# Antibody side chains at the surface of a cytochrome c

The target is cytochrome c from Alphaproteobacteria: MLAVQRGETIVQTYCSQCHAVGKTGSSPLSAAPPLRDLHKRYPVEHLEEAFAEGIYTGHPEMPRFEFEPDQIDDLIAYLKSLE

The starting antibody Fv, numbered sequentially along each chain, is: VH: EVQLVESGAEVVKPGASVKMSCKASGYTFTLYFMHWIKQTPGQGLEWIGAIDPYDGKTSYTQKFKVKATLTSDKSSSTAYMQLSSLTSEDSAVYFCARSSPILAFLFDYWGQGTSVTVSS VL: DIVMTQSPASLTVSLGQRATISCRASKSDPNSPIDFLHWYQQRPGQPPKLLIYLVSNLVSGVPARFNGSGSGTDFTLNIHPVEEEDAATYYCQHLQGASVTFGSGTKLEIK

This is the structural model for those sequences.
Amino acid sequence: MLAVQRGETIVQTYCSQCHAVGKTGSSPLSAAPPLRDLHKRYPVEHLEEAFAEGIYTGHPEMPRFEFEPDQIDDLIAYLKSLE
Amino acid sequence: EVQLVESGAEVVKPGASVKMSCKASGYTFTLYFMHWIKQTPGQGLEWIGAIDPYDGKTSYTQKFKVKATLTSDKSSSTAYMQLSSLTSEDSAVYFCARSSPILAFLFDYWGQGTSVTVSS
Amino acid sequence: DIVMTQSPASLTVSLGQRATISCRASKSDPNSPIDFLHWYQQRPGQPPKLLIYLVSNLVSGVPARFNGSGSGTDFTLNIHPVEEEDAATYYCQHLQGASVTFGSGTKLEIK
């Protein structure tokens, strides 16, 4: 429960400029899928890899974006709650 | 290793069209947005638009909605941009750039650029 | 649309000194708890490279002599001490409501 609530805050803060972040609504960026639809593309757990590492060289990827491991866990918990 | 390799320089006449490509490797093409950015000589950068290769949906800046057409080919991991009705104002370097599926506007990898020169 | 005003358009800095680059947005988003402001470095003949994201976060591998700061409408990139390899054009990028705007660029030369 707290992980889902913290995850909701994370997506509202970082993703809502481009994505629909809740159970309803359309994305501000028309090309961007609503977050509730991400599971149709790939398992939600694979997003953990994308957030934690860009590519194994340590390049400036989303993980450098300030998401700590516990933030990634909270984010994943929220995304699962939208399924 | 992630790479974006763009097609070569173009010298074209006013009124023509040009189609450039951006071939991606080192990652799953359909999981990331592909963007196109214009750099005018001696000026700044302008975002043109983006395509989601998963389903082909596009978004454009209003200025480029008529000028640019973005497409992609999943089987070759290649994104394309076509520019139509070219004028001298379209002479620029055009970059493709990738962004993550979540934070759509952090451009972590860029192509080397395609130079387009519109000359009479 | 947001207009990003970047200043100065160019500057020349002695090796080892401080370079200060300013980026100003024409408006801010009062409903956003963070500023989506990023800095890119473009060396001659190369594509831009992401340097700093979300105002002040250094991309992995970027030297600590780079520092981003600011909030609201006023943002700053500082480079101290300046090294020869820092000769480049620097761009800020702002995002608000799926609207992406780059600054006009600042060319840094080292003497």

All structures and binding changes here are computed by a model, not measured.

## The heavy chain near target Ala32 and Arg41

The first mutant carries heavy-chain Phe33Leu + Tyr54Trp. Phe33, in CDR-H1, rests against target Ala32 and Pro33, while Tyr54, in CDR-H2, lies along target Arg41. From what the model says, the pair likely enhances binding greatly. Leu33 keeps only Ala32, and Trp54 stays on Arg41, where its broader ring may cover more of the arginine. Neither swap can be credited alone. This mutant becomes the parent sequence, the best so far and the base for further swaps.

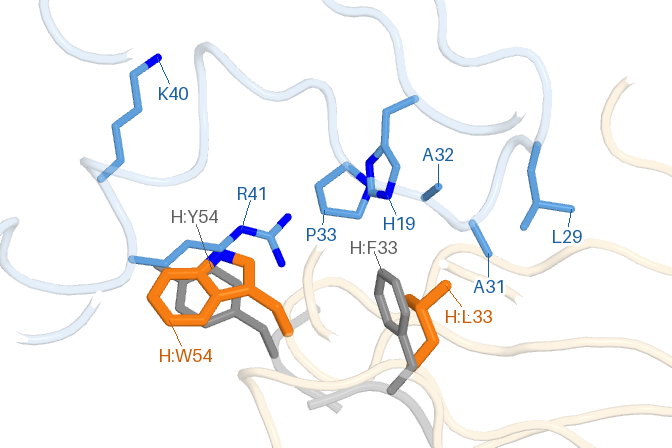
Heavy-chain Phe33Leu + Tyr54Trp near target Ala32, Pro33 and Arg41, with old side chains gray, new ones orange and target residues blue. These views use one predicted model apiece and draw its polar contacts as dashes; some don't hold up in repeat predictions, and the text doesn't count them.

Heavy-chain Leu33Tyr + Tyr109Arg changes the leucine on target Ala32 and a CDR-H3 tyrosine on target Met62. Once these swaps are made, the predicted interaction is severely undermined. The model cannot place the antibody with confidence, so no contacts explain the result, and the parent sequence stays.

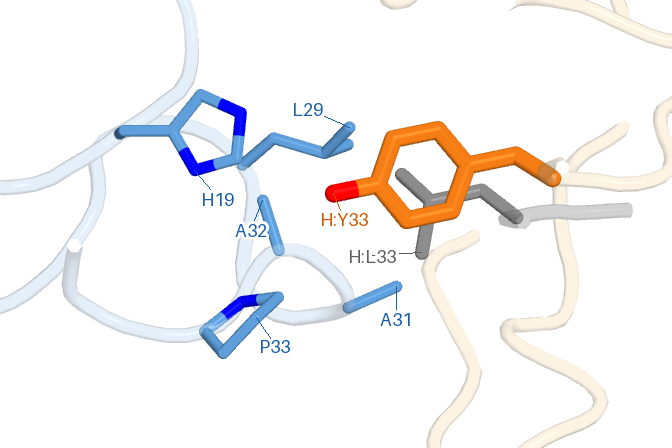
Heavy-chain Leu33Tyr beside target Ala31, Ala32 and Pro33.

## CDR-H3 and the surrounding loops

In heavy-chain Trp54Phe + Leu103Pro, the old residues touch target Arg41 and target Tyr14 and Phe65, respectively. For this mutant, the model expects binding to fall. Phe54 reaches target Lys40 as well as Arg41, but Pro103 keeps only Phe65, and light-chain Leu54 also leaves Tyr14. Poorer cover of Tyr14 or the smaller ring at heavy-chain 54 could be responsible. Both swaps are dropped.

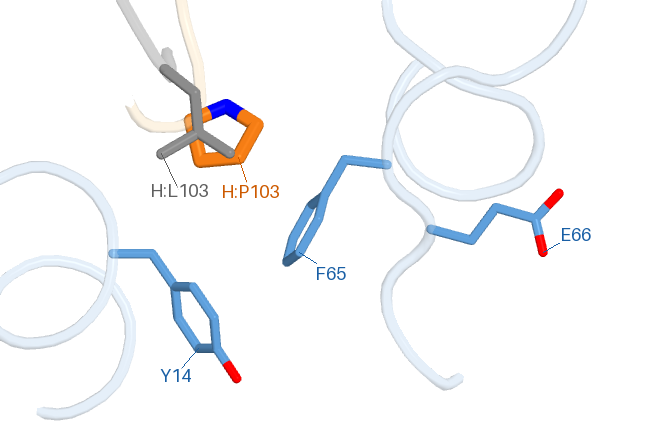
Heavy-chain Leu103Pro with target Tyr14 and Phe65.

Heavy-chain Ser59Asn + light-chain Ala98Thr alters two residues that touch target Leu29. Ser59 also hydrogen-bonds to target Ser30 and to the backbone of Ser30 and Ala31. Ala98 meets target Pro28 and forms a backbone-to-backbone hydrogen bond with target Gln17. If these swaps are introduced, binding is predicted to weaken. Both new residues lose their bonds to the target backbone, although Asn59 still bonds to Ser30. Larger side chains probably disturb a close fit, and neither is kept.

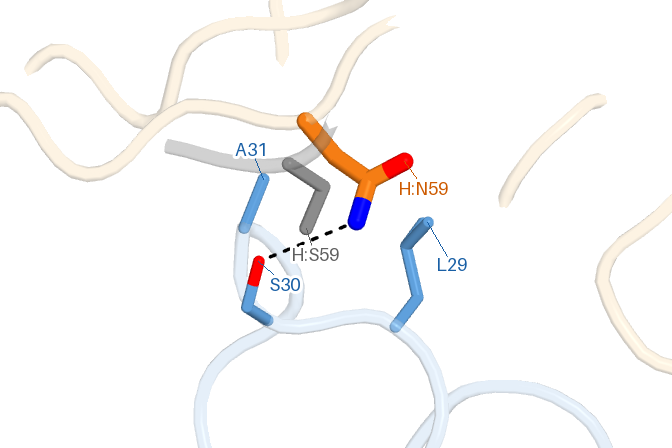
Heavy-chain Ser59Asn with target Leu29, Ser30 and Ala31.

Next comes heavy-chain Pro101Phe + light-chain Asp29Asn. Pro101, in CDR-H3, only grazes target His19, and Asp29, in CDR-L1, hydrogen-bonds to target Gln17. The model indicates that this pair likely enhances binding. Phe101 settles against target Leu47, Ala50 and Phe51, Asn29 retains the Gln17 bond, and heavy-chain Trp54 now also reaches target Tyr42. Burying a ring in a hydrophobic patch is the likeliest explanation, though the swaps are not tested separately. Both enter the parent sequence.

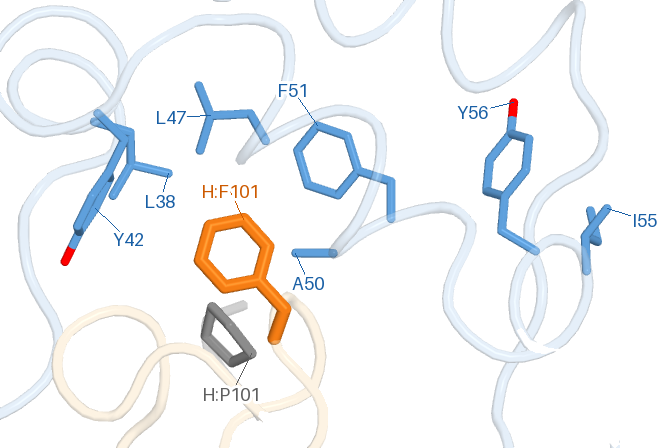
Heavy-chain Pro101Phe among target Leu47, Ala50 and Phe51.

## Around target Tyr42 and Tyr14

Heavy-chain Trp54Ser, on its own, replaces the ring lying against target Arg41 and Tyr42. Once it is made, the modelled interaction is sharply undermined. Ser54 hydrogen-bonds to Arg41 but leaves Tyr42, and heavy-chain Phe101 loses target Ala50. An exposed hydrogen bond, competing with water, apparently cannot replace broad aromatic contact. Trp54 stays.

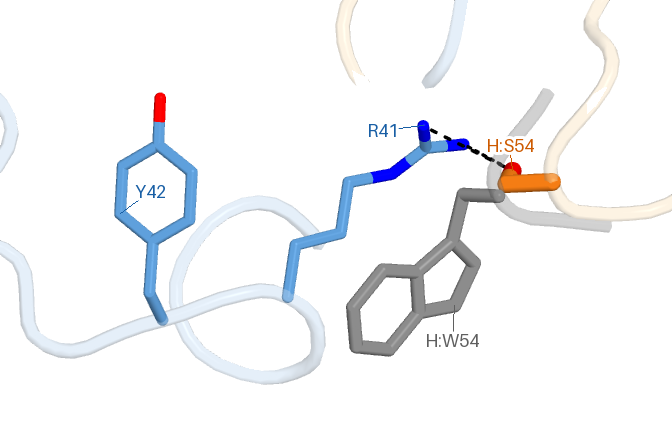
Heavy-chain Trp54Ser with target Arg41 and Tyr42.

Heavy-chain Leu31Gly + Leu33Ile changes the CDR-H1 leucines that touch target Tyr42 and Ala32, respectively. Here the model expects binding to fall. Ile33 still meets Ala32, but Gly31 hardly reaches Tyr42, which also loses its contact with heavy-chain Trp54 and its hydrogen bond to the backbone of heavy-chain Thr30. Uncovering this tyrosine is a plausible cost, and both leucines remain.

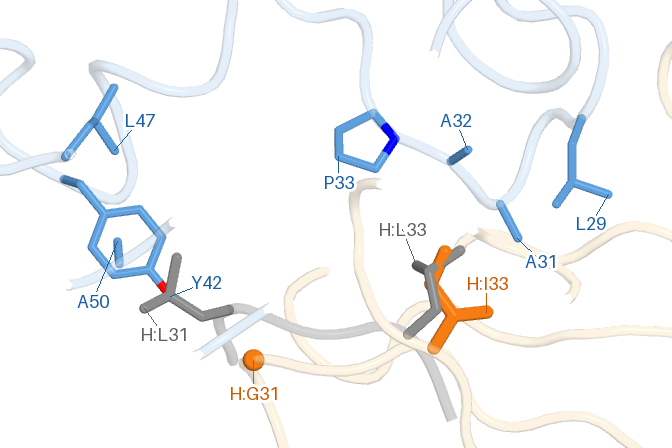
Heavy-chain Leu31Gly + Leu33Ile near target Ala32 and Tyr42.

Light-chain Phe36Leu replaces a CDR-L1 ring that spans target Tyr14 and Gln17. If it is introduced, binding is expected to weaken. Leu36 holds Gln17 but not Tyr14, and new light-chain contacts with target Pro63 and Phe65 do not compensate. The position seems to need a ring's reach as well as hydrophobicity, so Phe36 stays.

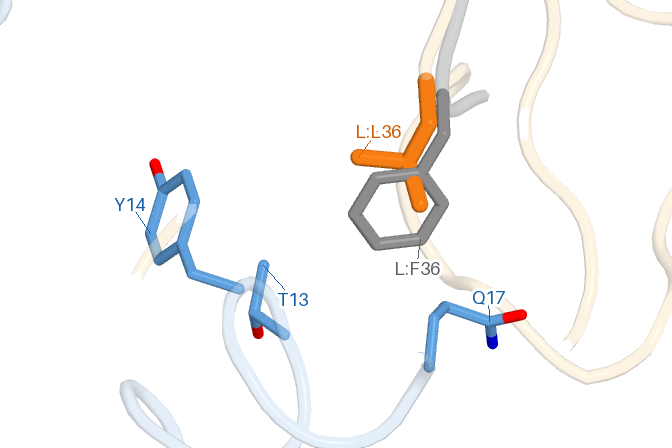
Light-chain Phe36Leu with target Tyr14 and Gln17.

Heavy-chain Trp54Phe + light-chain Phe36Pro changes both the ring on target Arg41 and Tyr42 and the ring on target Tyr14 and Gln17. From what the model says, the pair likely diminishes binding greatly. Phe54 retains only Arg41, and Pro36 merely brushes Gln17. Each target tyrosine loses an aromatic partner, which probably explains the drop. The parent sequence is unchanged.

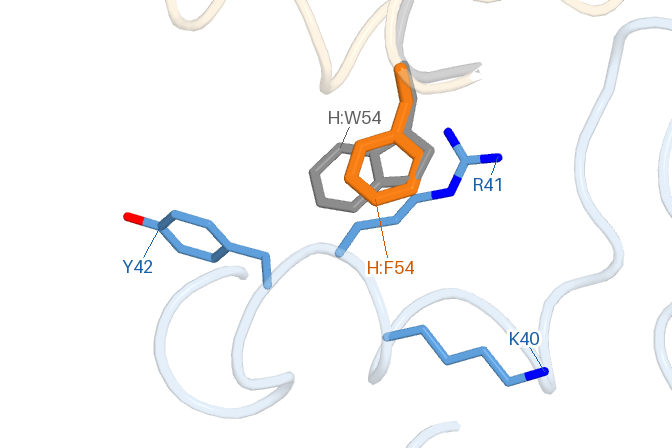
Heavy-chain Trp54Phe with target Lys40, Arg41 and Tyr42.

## CDR-L1 and the heavy-chain contacts

Heavy-chain Asp52Ser + light-chain Pro33Glu replaces an aspartate salt-bridged to target Arg41 and a proline resting on target Thr13. With these swaps made, the predicted interaction is undermined. Ser52 offers Arg41 only a neutral hydrogen bond, and Glu33 scarcely meets Thr13. Either the lost charge pairing or the lost nonpolar contact could matter, and neither swap is kept.

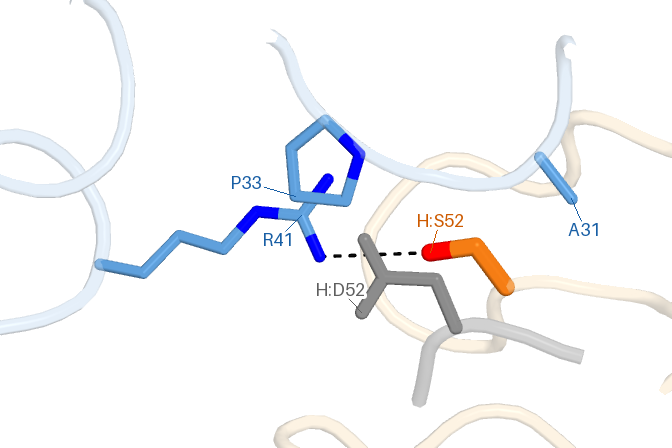
Heavy-chain Asp52Ser with target Ala31, Pro33 and Arg41.

Light-chain Ile34Tyr changes a residue nestled against target Thr13 and Tyr14. For this swap, the model expects binding to fall. Tyr34 touches only Thr13, and the nearby light-chain Phe36 loses target Gln17. A compact, branched side chain seems to fit here better than a long ring, so Ile34 remains.

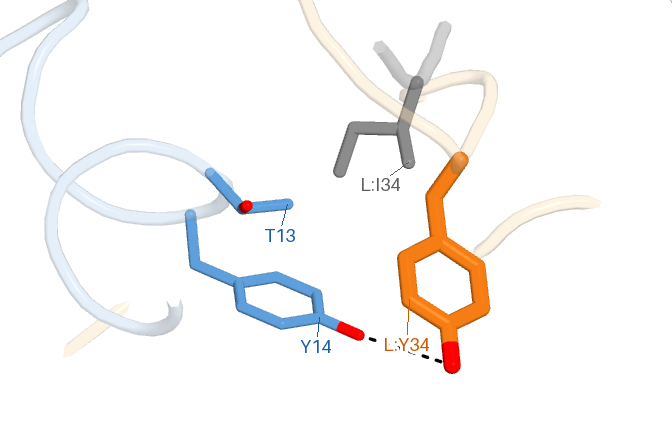
Light-chain Ile34Tyr with target Thr13 and Tyr14.

Heavy-chain Leu33Phe + Ser100Gly restores the starting residue beside target Ala32 and removes a CDR-H3 serine that just skims target Phe65. If both are introduced, binding is predicted to weaken. Phe33 still meets Ala32, and Gly100 only grazes target Tyr56. Elsewhere, heavy-chain Thr30 and Trp54 lose target Tyr42, and heavy-chain Phe101 loses target Ala50. Added bulk or a more flexible loop may shift the fit. The parent sequence stays.

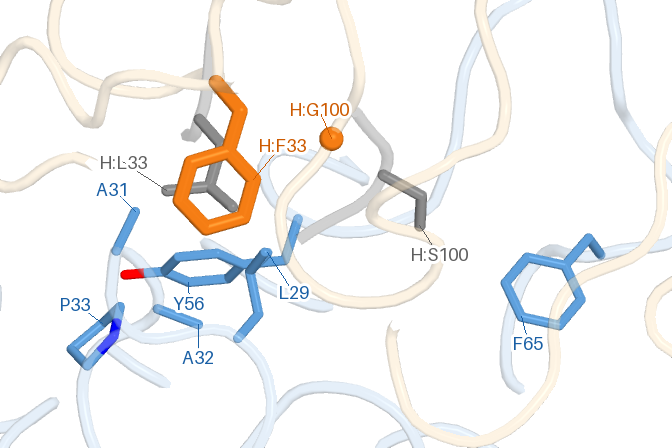
Heavy-chain Leu33Phe + Ser100Gly with target Ala32, Tyr56 and Phe65.

Heavy-chain Trp54Ala + light-chain Ile34Glu replaces the residues covering target Arg41 and Tyr42 and target Thr13 and Tyr14, respectively. According to the model, this likely diminishes binding greatly. Ala54 keeps only Arg41 and Glu34 only Thr13. Both tyrosines again lose nonpolar cover, a likely cause that agrees with the single swaps at these positions. The mutant is set aside.

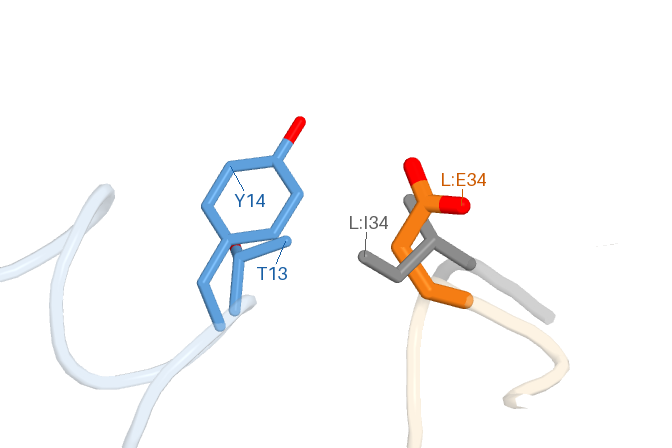
Light-chain Ile34Glu with target Thr13 and Tyr14.

## CDR-H2 and the length of CDR-H3

Heavy-chain Trp54Ile + Leu103Asp changes the tryptophan on target Arg41 and Tyr42 and the leucine on target Tyr14 and Phe65. Once these swaps are made, the computed interaction is severely undermined. Ile54 misses Tyr42, and Asp103 finds no lasting partner. An aliphatic group seems a poor substitute for the indole ring, and a carboxylate is costly to bury among aromatic rings. Neither swap carries forward.

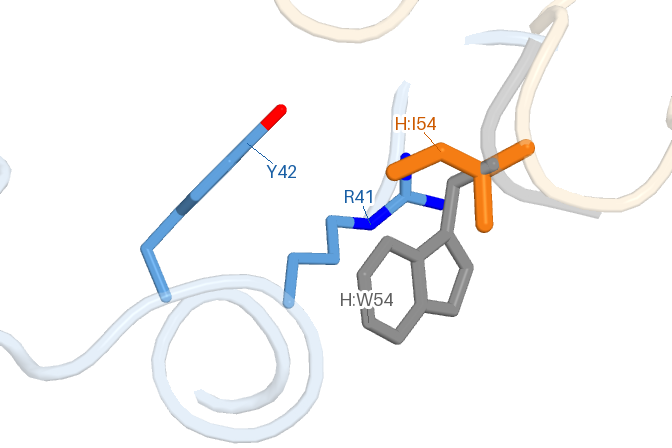
Heavy-chain Trp54Ile with target Arg41 and Tyr42.

Heavy-chain Asp108Val replaces a CDR-H3 aspartate that sits close to target Glu53, another negative charge. For this swap, the model expects binding to rise. Val108 rests against target Pro63, and heavy-chain Leu33 gains target Ala31. The swap probably helps by both relieving repulsion and adding nonpolar contact. It joins the parent sequence.

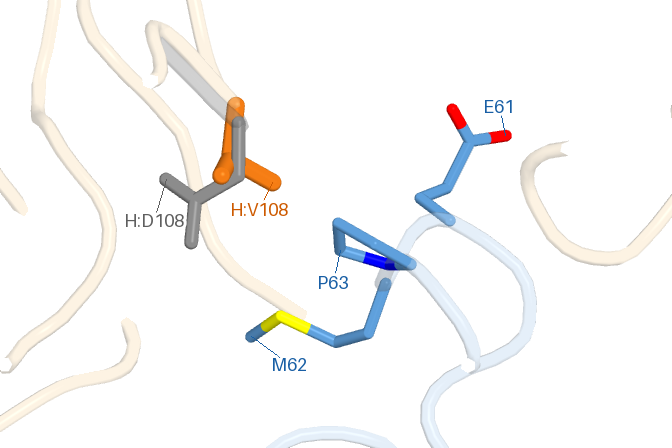
Heavy-chain Asp108Val with target Glu61, Met62 and Pro63.

Heavy-chain Trp54Asp + Phe101Lys puts charges in place of the ring on target Arg41 and Tyr42 and the ring now touching target Leu38, Leu47, Ala50 and Phe51. If they are introduced, binding is predicted to weaken sharply. Asp54 forms a salt bridge with Arg41, and both new residues hydrogen-bond to Tyr42. However, Lys101 abandons the hydrophobic patch and lies near the positive Arg41. The new polar bonds apparently cannot offset that repulsion and the lost aromatic contact, so the parent sequence stands.

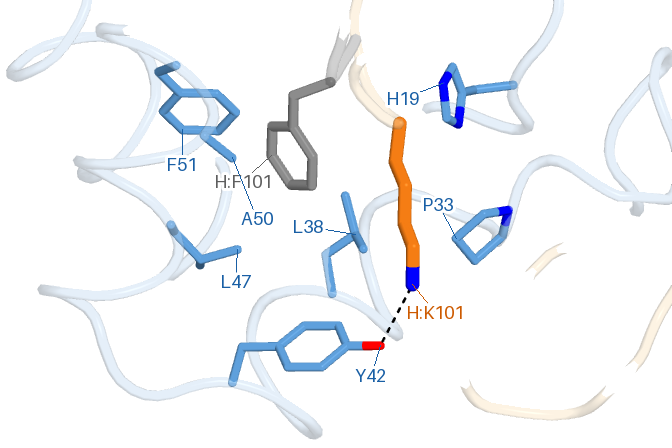
Heavy-chain Phe101Lys with target Leu38, Tyr42, Leu47, Ala50 and Phe51.

## The whole interface

The best design carries heavy-chain Phe33Leu + Tyr54Trp + Pro101Phe + Asp108Val and light-chain Asp29Asn. Its interface is modelled with confidence, and it is predicted to bind far better than the starting antibody.

Its sequence is: VH: EVQLVESGAEVVKPGASVKMSCKASGYTFTLYLMHWIKQTPGQGLEWIGAIDPWDGKTSYTQKFKVKATLTSDKSSSTAYMQLSSLTSEDSAVYFCARSSFILAFLFVYWGQGTSVTVSS VL: DIVMTQSPASLTVSLGQRATISCRASKSNPNSPIDFLHWYQQRPGQPPKLLIYLVSNLVSGVPARFNGSGSGTDFTLNIHPVEEEDAATYYCQHLQGASVTFGSGTKLEIK

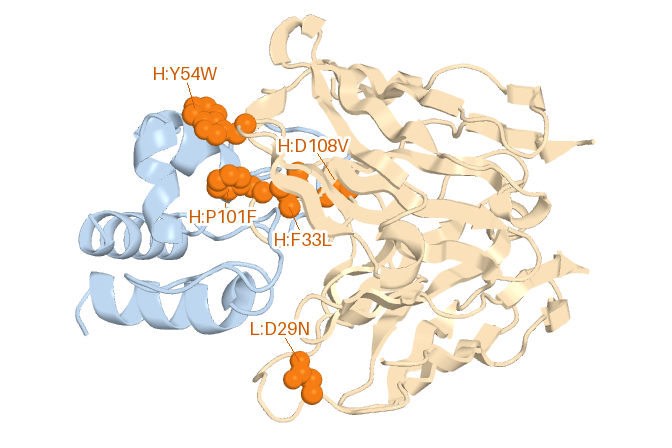
The final complex, with the target pale blue, the antibody pale orange and side chains that differ from the start as orange spheres.

On the heavy chain, the predictions favor tryptophan at 54, across target Arg41 and Tyr42, with Leu31 also covering Tyr42 and Asp52 and Asp55 pairing with Arg41. They favor leucine at 33 and a hydrophobic CDR-H3, with Phe101 in the target's Leu47, Ala50 and Phe51 patch and Leu103 against target Tyr14 and Phe65. At 108 they prefer neutral valine to aspartate, while heavy-chain Arg98 supplies the countercharge for target Glu53.

On the light chain, they favor branched Ile34 and aromatic Phe36 against target Tyr14. Small residues at light-chain 98 and heavy-chain 59 appear to preserve hydrogen bonds to the target backbone. Many of these preferences rest on paired swaps, so the evidence is firmest for heavy-chain 54 and 108 and light-chain 34 and 36.

The predictions argue against uncovering target Tyr14 or Tyr42, enlarging the residues that bond to the target backbone, placing like charges near target Arg41 or Glu53, and trading broad hydrophobic contact for a hydrogen bond or salt bridge.